Target, DNA gyrase subunit A from Tsukamurella (possibly a single domain): MTGRDPWITLEQQRARRDILVAIAEAMDHHRDVLEIMFAADDIDGAVAELQARYGWTAHQAAAVTDLQWRRLPRVERERITTALGDLTAEIARVEAEQHNLREL

Starting nanobody: QVQLQESGGGLVQAGGSLRLSCKASGIDFDYVFLTWYRQAPGKERELVALIFSERVPKTVDSVKGRFTISRDNVQNTVYLEMNNLKPEDTAVYYCNAWSLLSGRDYWGQGTQVTVSS

The site is mostly helical. The nanobody's CDR1 lies near target Gln68, Arg70 and Arg71, and CDR2 follows the helix from target Ala58 to Asp66. CDR3 reaches target Arg16, Leu20 and Leu87, while the framework meets the loop bearing target Asp5, Trp7 and Ile8.

Numbering is sequential along each chain rather than by an antibody scheme, and every swap is in the nanobody. All structures and changes in binding come from computation, and none has been measured.

## Variant 1: position 56

Swapping Val56 to Leu in CDR2 leaves predicted affinity about the same. Either side chain rests against target Ala58 and His59, so the extra carbon finds no new partner. The starting design is kept.

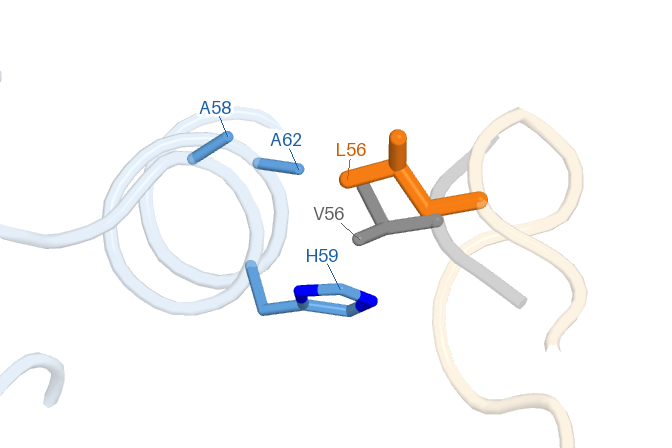
Val56 to Leu, with the old side chain gray, the new one orange, and target Ala58, His59 and Ala62 blue. Each close-up shows one of several predicted models, with close polar atoms joined by dashes; the discussion ignores those that don't recur across predictions.

## Variant 2: positions 31 and 33

Tyr31 to Gly and Phe33 to Leu, both in CDR1, give a comparable predicted binder and are not retained. Glycine gives up most of tyrosine's contact with target Gln68, Arg71 and Ile80. Leucine keeps target Arg16 and Ile19 but loses Ala15. Neither aromatic ring appears essential.

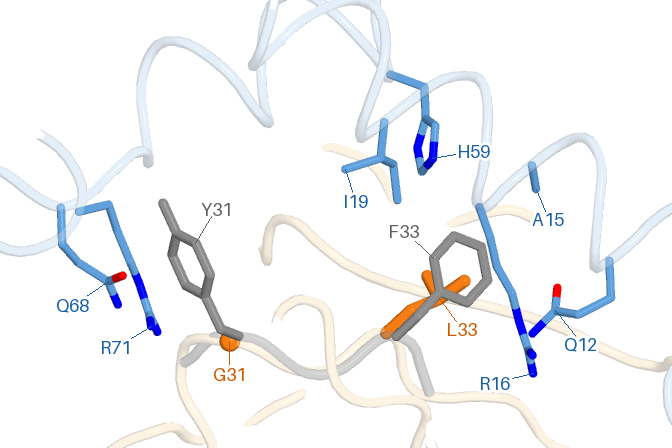
Tyr31 to Gly and Phe33 to Leu, with target Ala15, Arg16, Ile19, Gln68 and Arg71.

## Variant 3: positions 58 and 96

With Lys58 to Arg in CDR2 and Asn96 to Gly in CDR3, predicted affinity is essentially unchanged. Position 58 trades a salt bridge to target Glu11 for contact with His59, and glycine loses a hydrogen bond to target Arg16. These polar links seem dispensable, but neither swap is kept.

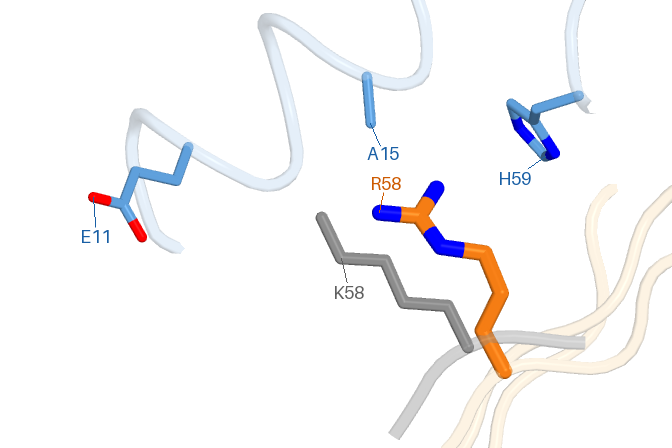
Lys58 to Arg, with target Glu11, Ala15 and His59.

## Variant 4: positions 33 and 101

Phe33 to Trp in CDR1 and Leu101 to Phe in CDR3 increase predicted affinity. Tryptophan lies against target Ala15 and Ile19, while Phe101 extends leucine's contact with target Arg71 to Arg79 and Ile80. Binder Tyr31 shifts from target Arg71 and Ile80 to Leu67. The broader coverage at 101 may help, although neither swap is isolated. This becomes the best design so far.

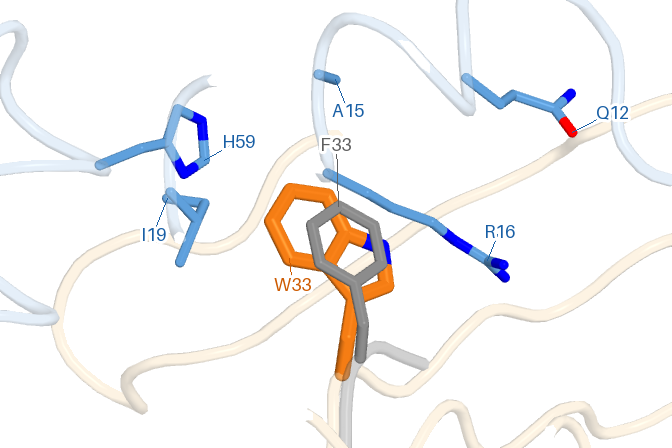
Phe33 to Trp, with target Ala15, Arg16 and Ile19.

## Variant 5: positions 31 and 58

Tyr31 to Leu with Lys58 to Thr makes a better predicted binder, and both swaps carry forward. Leucine gives up hydrogen bonds to the target backbone and settles against Arg71. Threonine hydrogen-bonds to target His59, which lysine by now only grazes. Binder Asp30 also gains salt bridges to target Arg70 and Arg71 as binder Asp28 loses its link to Arg70, so the benefit may be partly indirect.

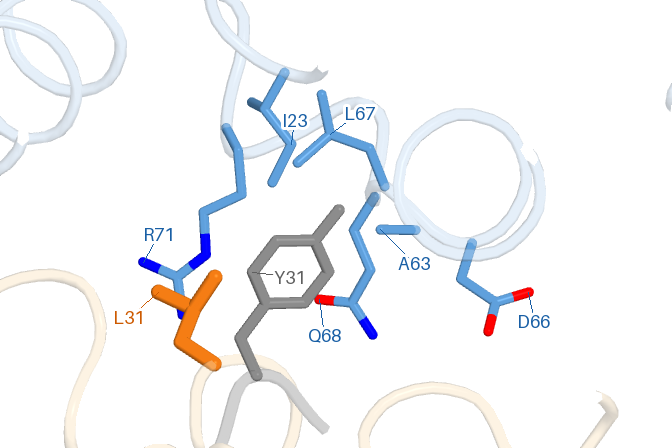
Tyr31 to Leu, with target Ala63, Asp66, Leu67 and Arg71.

## Variant 6: position 96

After swapping Asn96 to Phe, predicted affinity decreases sharply. The ring presses against target Ile8 and Arg16, which asparagine only brushes, but other binder residues lose contacts, including Asp105 with target Ile8. Since glycine is tolerated in variant 3, crowding is a plausible cause. Asn96 stays.

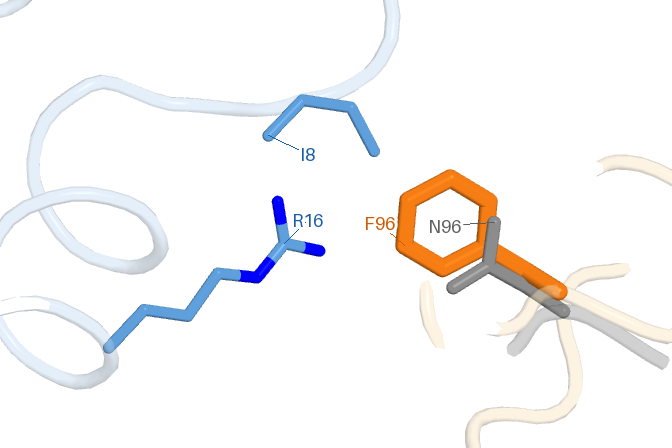
Asn96 to Phe, with target Ile8 and Arg16.

## Variant 7: positions 50 and 53

The CDR2 swaps Leu50 to Met and Ser53 to Pro yield a much poorer predicted binder and are dropped. Methionine finds no stable partner. Proline touches target Ala62, Ala63 and Asp66 but cannot donate serine's hydrogen bond to Asp66. Binder Asp30 also loses its salt bridges, and either loss could contribute.

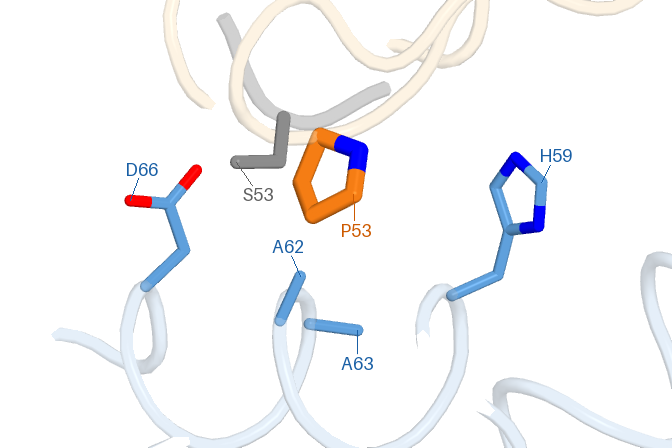
Ser53 to Pro, with target Ala62, Ala63 and Asp66.

## Variant 8: positions 30 and 54

Asp30 to Leu in CDR1 and Glu54 to Tyr in CDR2 decrease predicted affinity. Leucine still meets target Gln68 but cannot form salt bridges with Arg70 and Arg71. Position 54 hardly reaches target Asp66 in either form, making the lost charge at 30 the likelier cause. Both swaps are discarded.

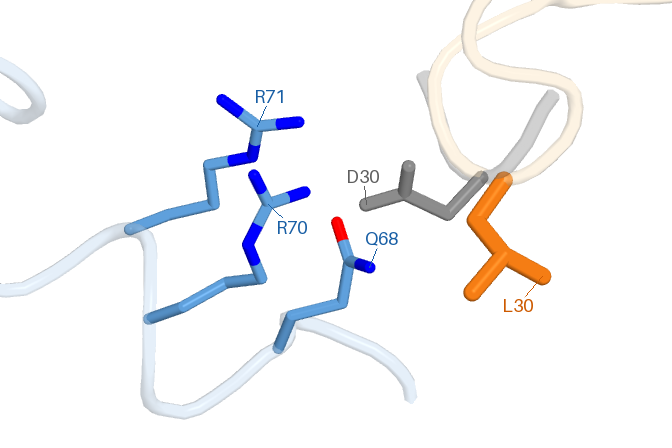
Asp30 to Leu, with target Gln68, Arg70 and Arg71.

## Variant 9: position 103

Gly103 to Asn in CDR3 makes little difference to predicted affinity and is not kept. Glycine has no lasting contact, and asparagine merely skims target Leu87, suggesting a peripheral position.

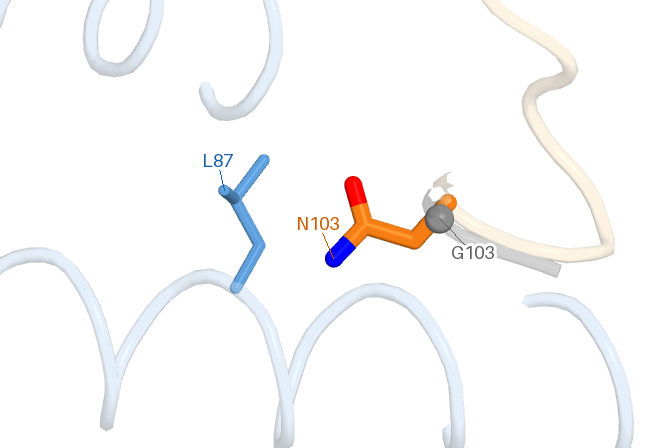
Gly103 to Asn, with target Leu87.

## Variant 10: positions 33 and 101

Combining Trp33 to Ile with Phe101 to Trp leaves predicted affinity level. Isoleucine meets target Arg16 instead of Ala15 and Ile19. The larger ring at 101 keeps target Arg71 and Arg79 and exchanges Ile80 for Glu76. These look like even trades, and the best design so far stands.

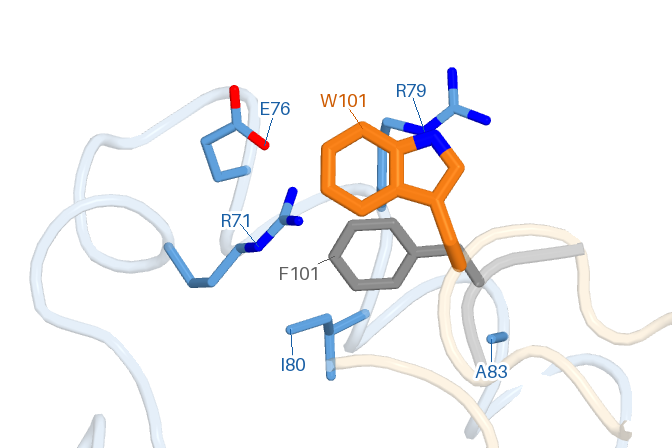
Phe101 to Trp, with target Arg71, Glu76, Arg79 and Ile80.

## Variant 11: positions 55 and 101

Arg55 to Tyr in CDR2, together with Phe101 to Val, gives a poorer predicted binder. Arginine forms a salt bridge with target Asp66 and hydrogen bonds to Thr65 and the Ala62 backbone, whereas tyrosine only leans on target Ile43. Valine retains target Arg79 but loses Arg71 and Ile80. Either loss may matter, and neither swap is kept.

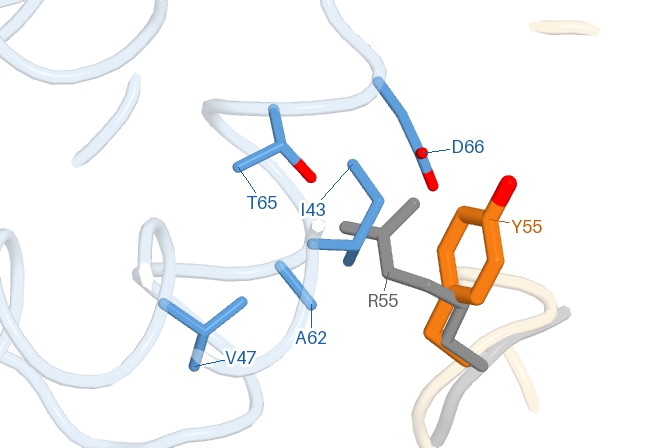
Arg55 to Tyr, with target Ile43, Ala62, Thr65 and Asp66.

## Variant 12: positions 30 and 98

With Asp30 to Lys and, in CDR3, Trp98 to Tyr, predicted affinity decreases. Lysine removes the salt bridges to target Arg70 and Arg71 and brings a like charge near them. The smaller ring at 98 keeps target Arg16 but loses Leu20 and Leu87. Both are plausible costs, and the variant is dropped.

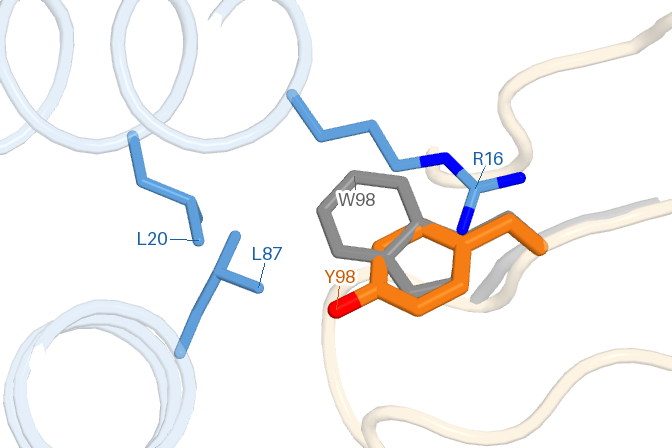
Trp98 to Tyr, with target Arg16, Leu20 and Leu87.

## Variant 13: position 104

Arg104 to Lys in CDR3 produces a similar predicted binder and is not adopted. The charge is conserved, and neither residue consistently touches the target.

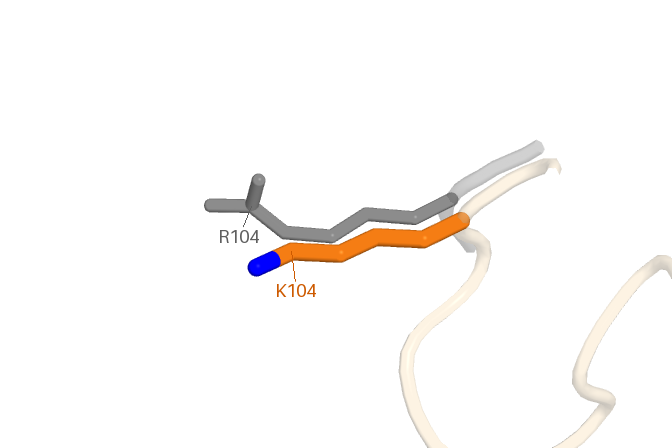
Arg104 to Lys, with no target residue near enough to draw.

## Variant 14: position 100

Swapping Leu100 to Val in CDR3 increases predicted affinity. Both residues contact target Leu20, so the local contact does not explain the gain. Binder Leu31 now reaches target Ile80 and binder Phe52 reaches target Ile19, while binder Trp98 leaves Leu20. The shorter side chain may let the loops settle differently. This is now the best design so far.

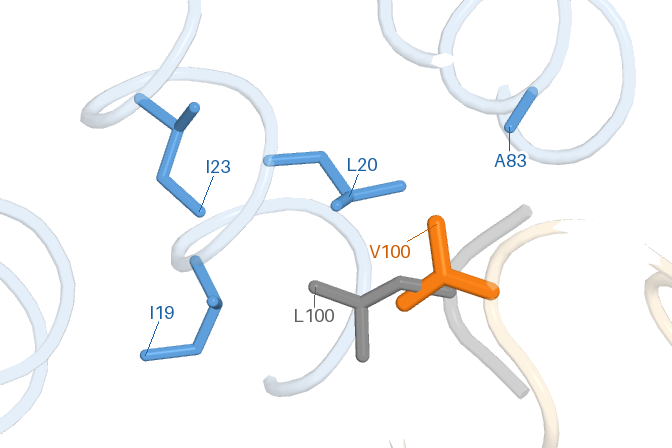
Leu100 to Val, with target Ile19, Leu20, Ile23 and Ala83.

## Variant 15: positions 98 and 101

Trp98 to Leu and Phe101 to Leu leave predicted affinity much as it is, although the nanobody shifts on the target. Leu98 keeps target Arg16 and trades Leu87 for Gln12. Leu101 keeps target Ile80, loses Arg71 and Arg79, and bonds to Arg16 through its backbone. The new contacts may offset the lost rings. Neither swap carries forward.

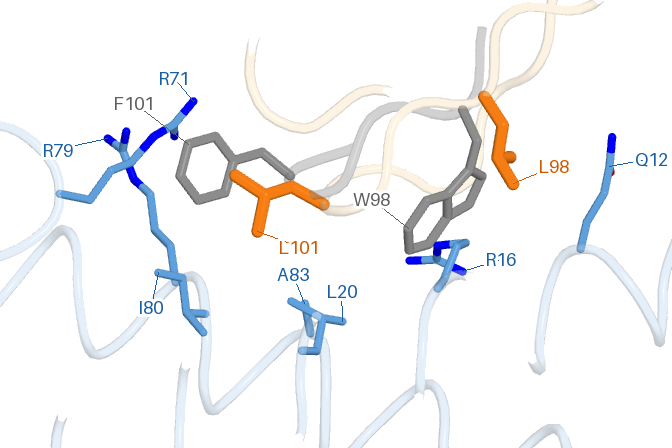
Trp98 to Leu and Phe101 to Leu, with target Gln12, Arg16, Arg71, Arg79 and Ile80.

## Variant 16: positions 58 and 105

Thr58 to Leu, paired with Asp105 to Tyr in CDR3, causes a large decrease in predicted affinity. Leucine loses the hydrogen bond to target His59. Tyrosine stays against target Ile8 but forfeits the salt bridge to Arg16. These polar losses probably underlie the decline, and both swaps are discarded.

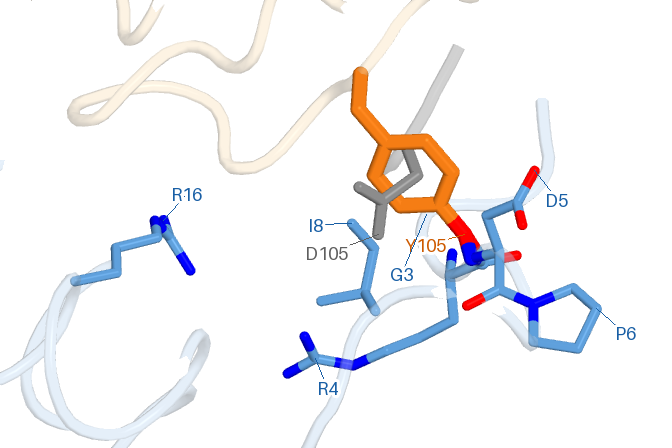
Asp105 to Tyr, with target Asp5, Ile8 and Arg16.

## Variant 17: positions 55 and 105

Arg55 to Lys and Asp105 to Ser make a far poorer predicted binder and are not retained. Lysine leaves target Ala62, Thr65 and Asp66 for Ile43 and a salt bridge with Asp44, so charge alone does not reproduce arginine's network. Serine loses the salt bridge to target Arg16. The two effects cannot be separated.

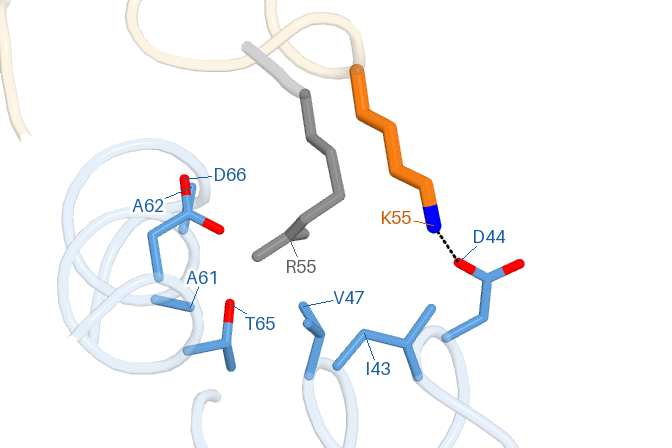
Arg55 to Lys, with target Ile43, Asp44, Ala62, Thr65 and Asp66.

## Variant 18: positions 28 and 105

With Asp28 to Trp in CDR1 and Asp105 to Glu, predicted affinity decreases steeply. Tryptophan replaces a salt bridge to target Arg71 with packing against Arg70. Glutamate keeps the bridge to target Arg16 but also reaches Asp5, a like charge. Either the lost acid or the longer one could be responsible, and neither swap is kept.

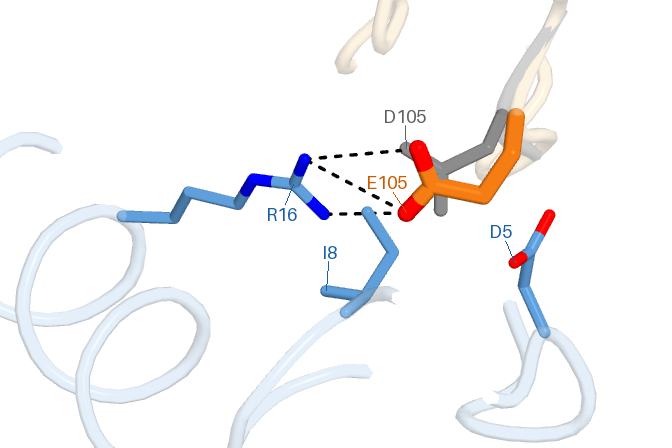
Asp105 to Glu, with target Asp5, Ile8 and Arg16.

## The resulting design

The best design overall is variant 14, which carries Tyr31 to Leu, Phe33 to Trp, Lys58 to Thr, Leu100 to Val and Leu101 to Phe. It is a far better predicted binder than the start, and its interface is modelled with confidence.

Final nanobody: QVQLQESGGGLVQAGGSLRLSCKASGIDFDLVWLTWYRQAPGKERELVALIFSERVPTTVDSVKGRFTISRDNVQNTVYLEMNNLKPEDTAVYYCNAWSVFSGRDYWGQGTQVTVSS

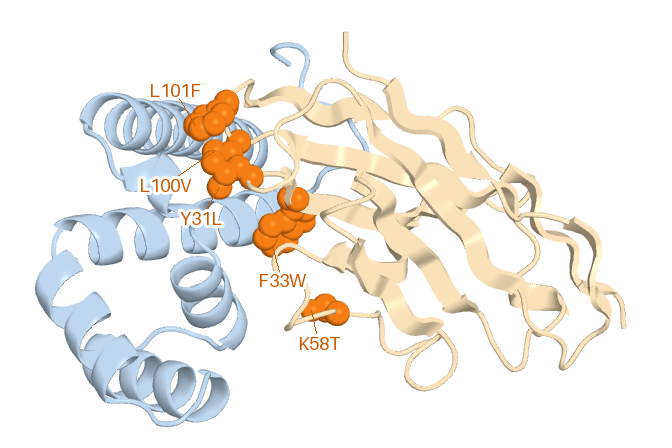
The final complex, with the target pale blue, the binder pale orange and side chains that differ from the start as orange spheres.

The predictions favor a binder that complements the target's charges. That means aspartates at 28 and 30 facing target Arg70 and Arg71, Asp105 facing target Arg16, and Arg55 with Ser53 engaging target Asp66. Every variant altering one of these loses predicted affinity, though always alongside a second swap. Thr58 adds a hydrogen bond to target His59, while the unvaried framework residues Tyr37, Arg45 and Trp107 cover target Gln12 and the Trp7 loop.

For nonpolar contact, the predictions favor a compact valine at 100 against target Leu20, accompanied by Leu31, Trp33, Trp98 and Phe101, positions that tolerate some alternatives. They argue against a bulky ring at 96 and, less directly, against proline at 53, the loss of any of these charge pairs, and even the conservative swaps to lysine at 55 or glutamate at 105.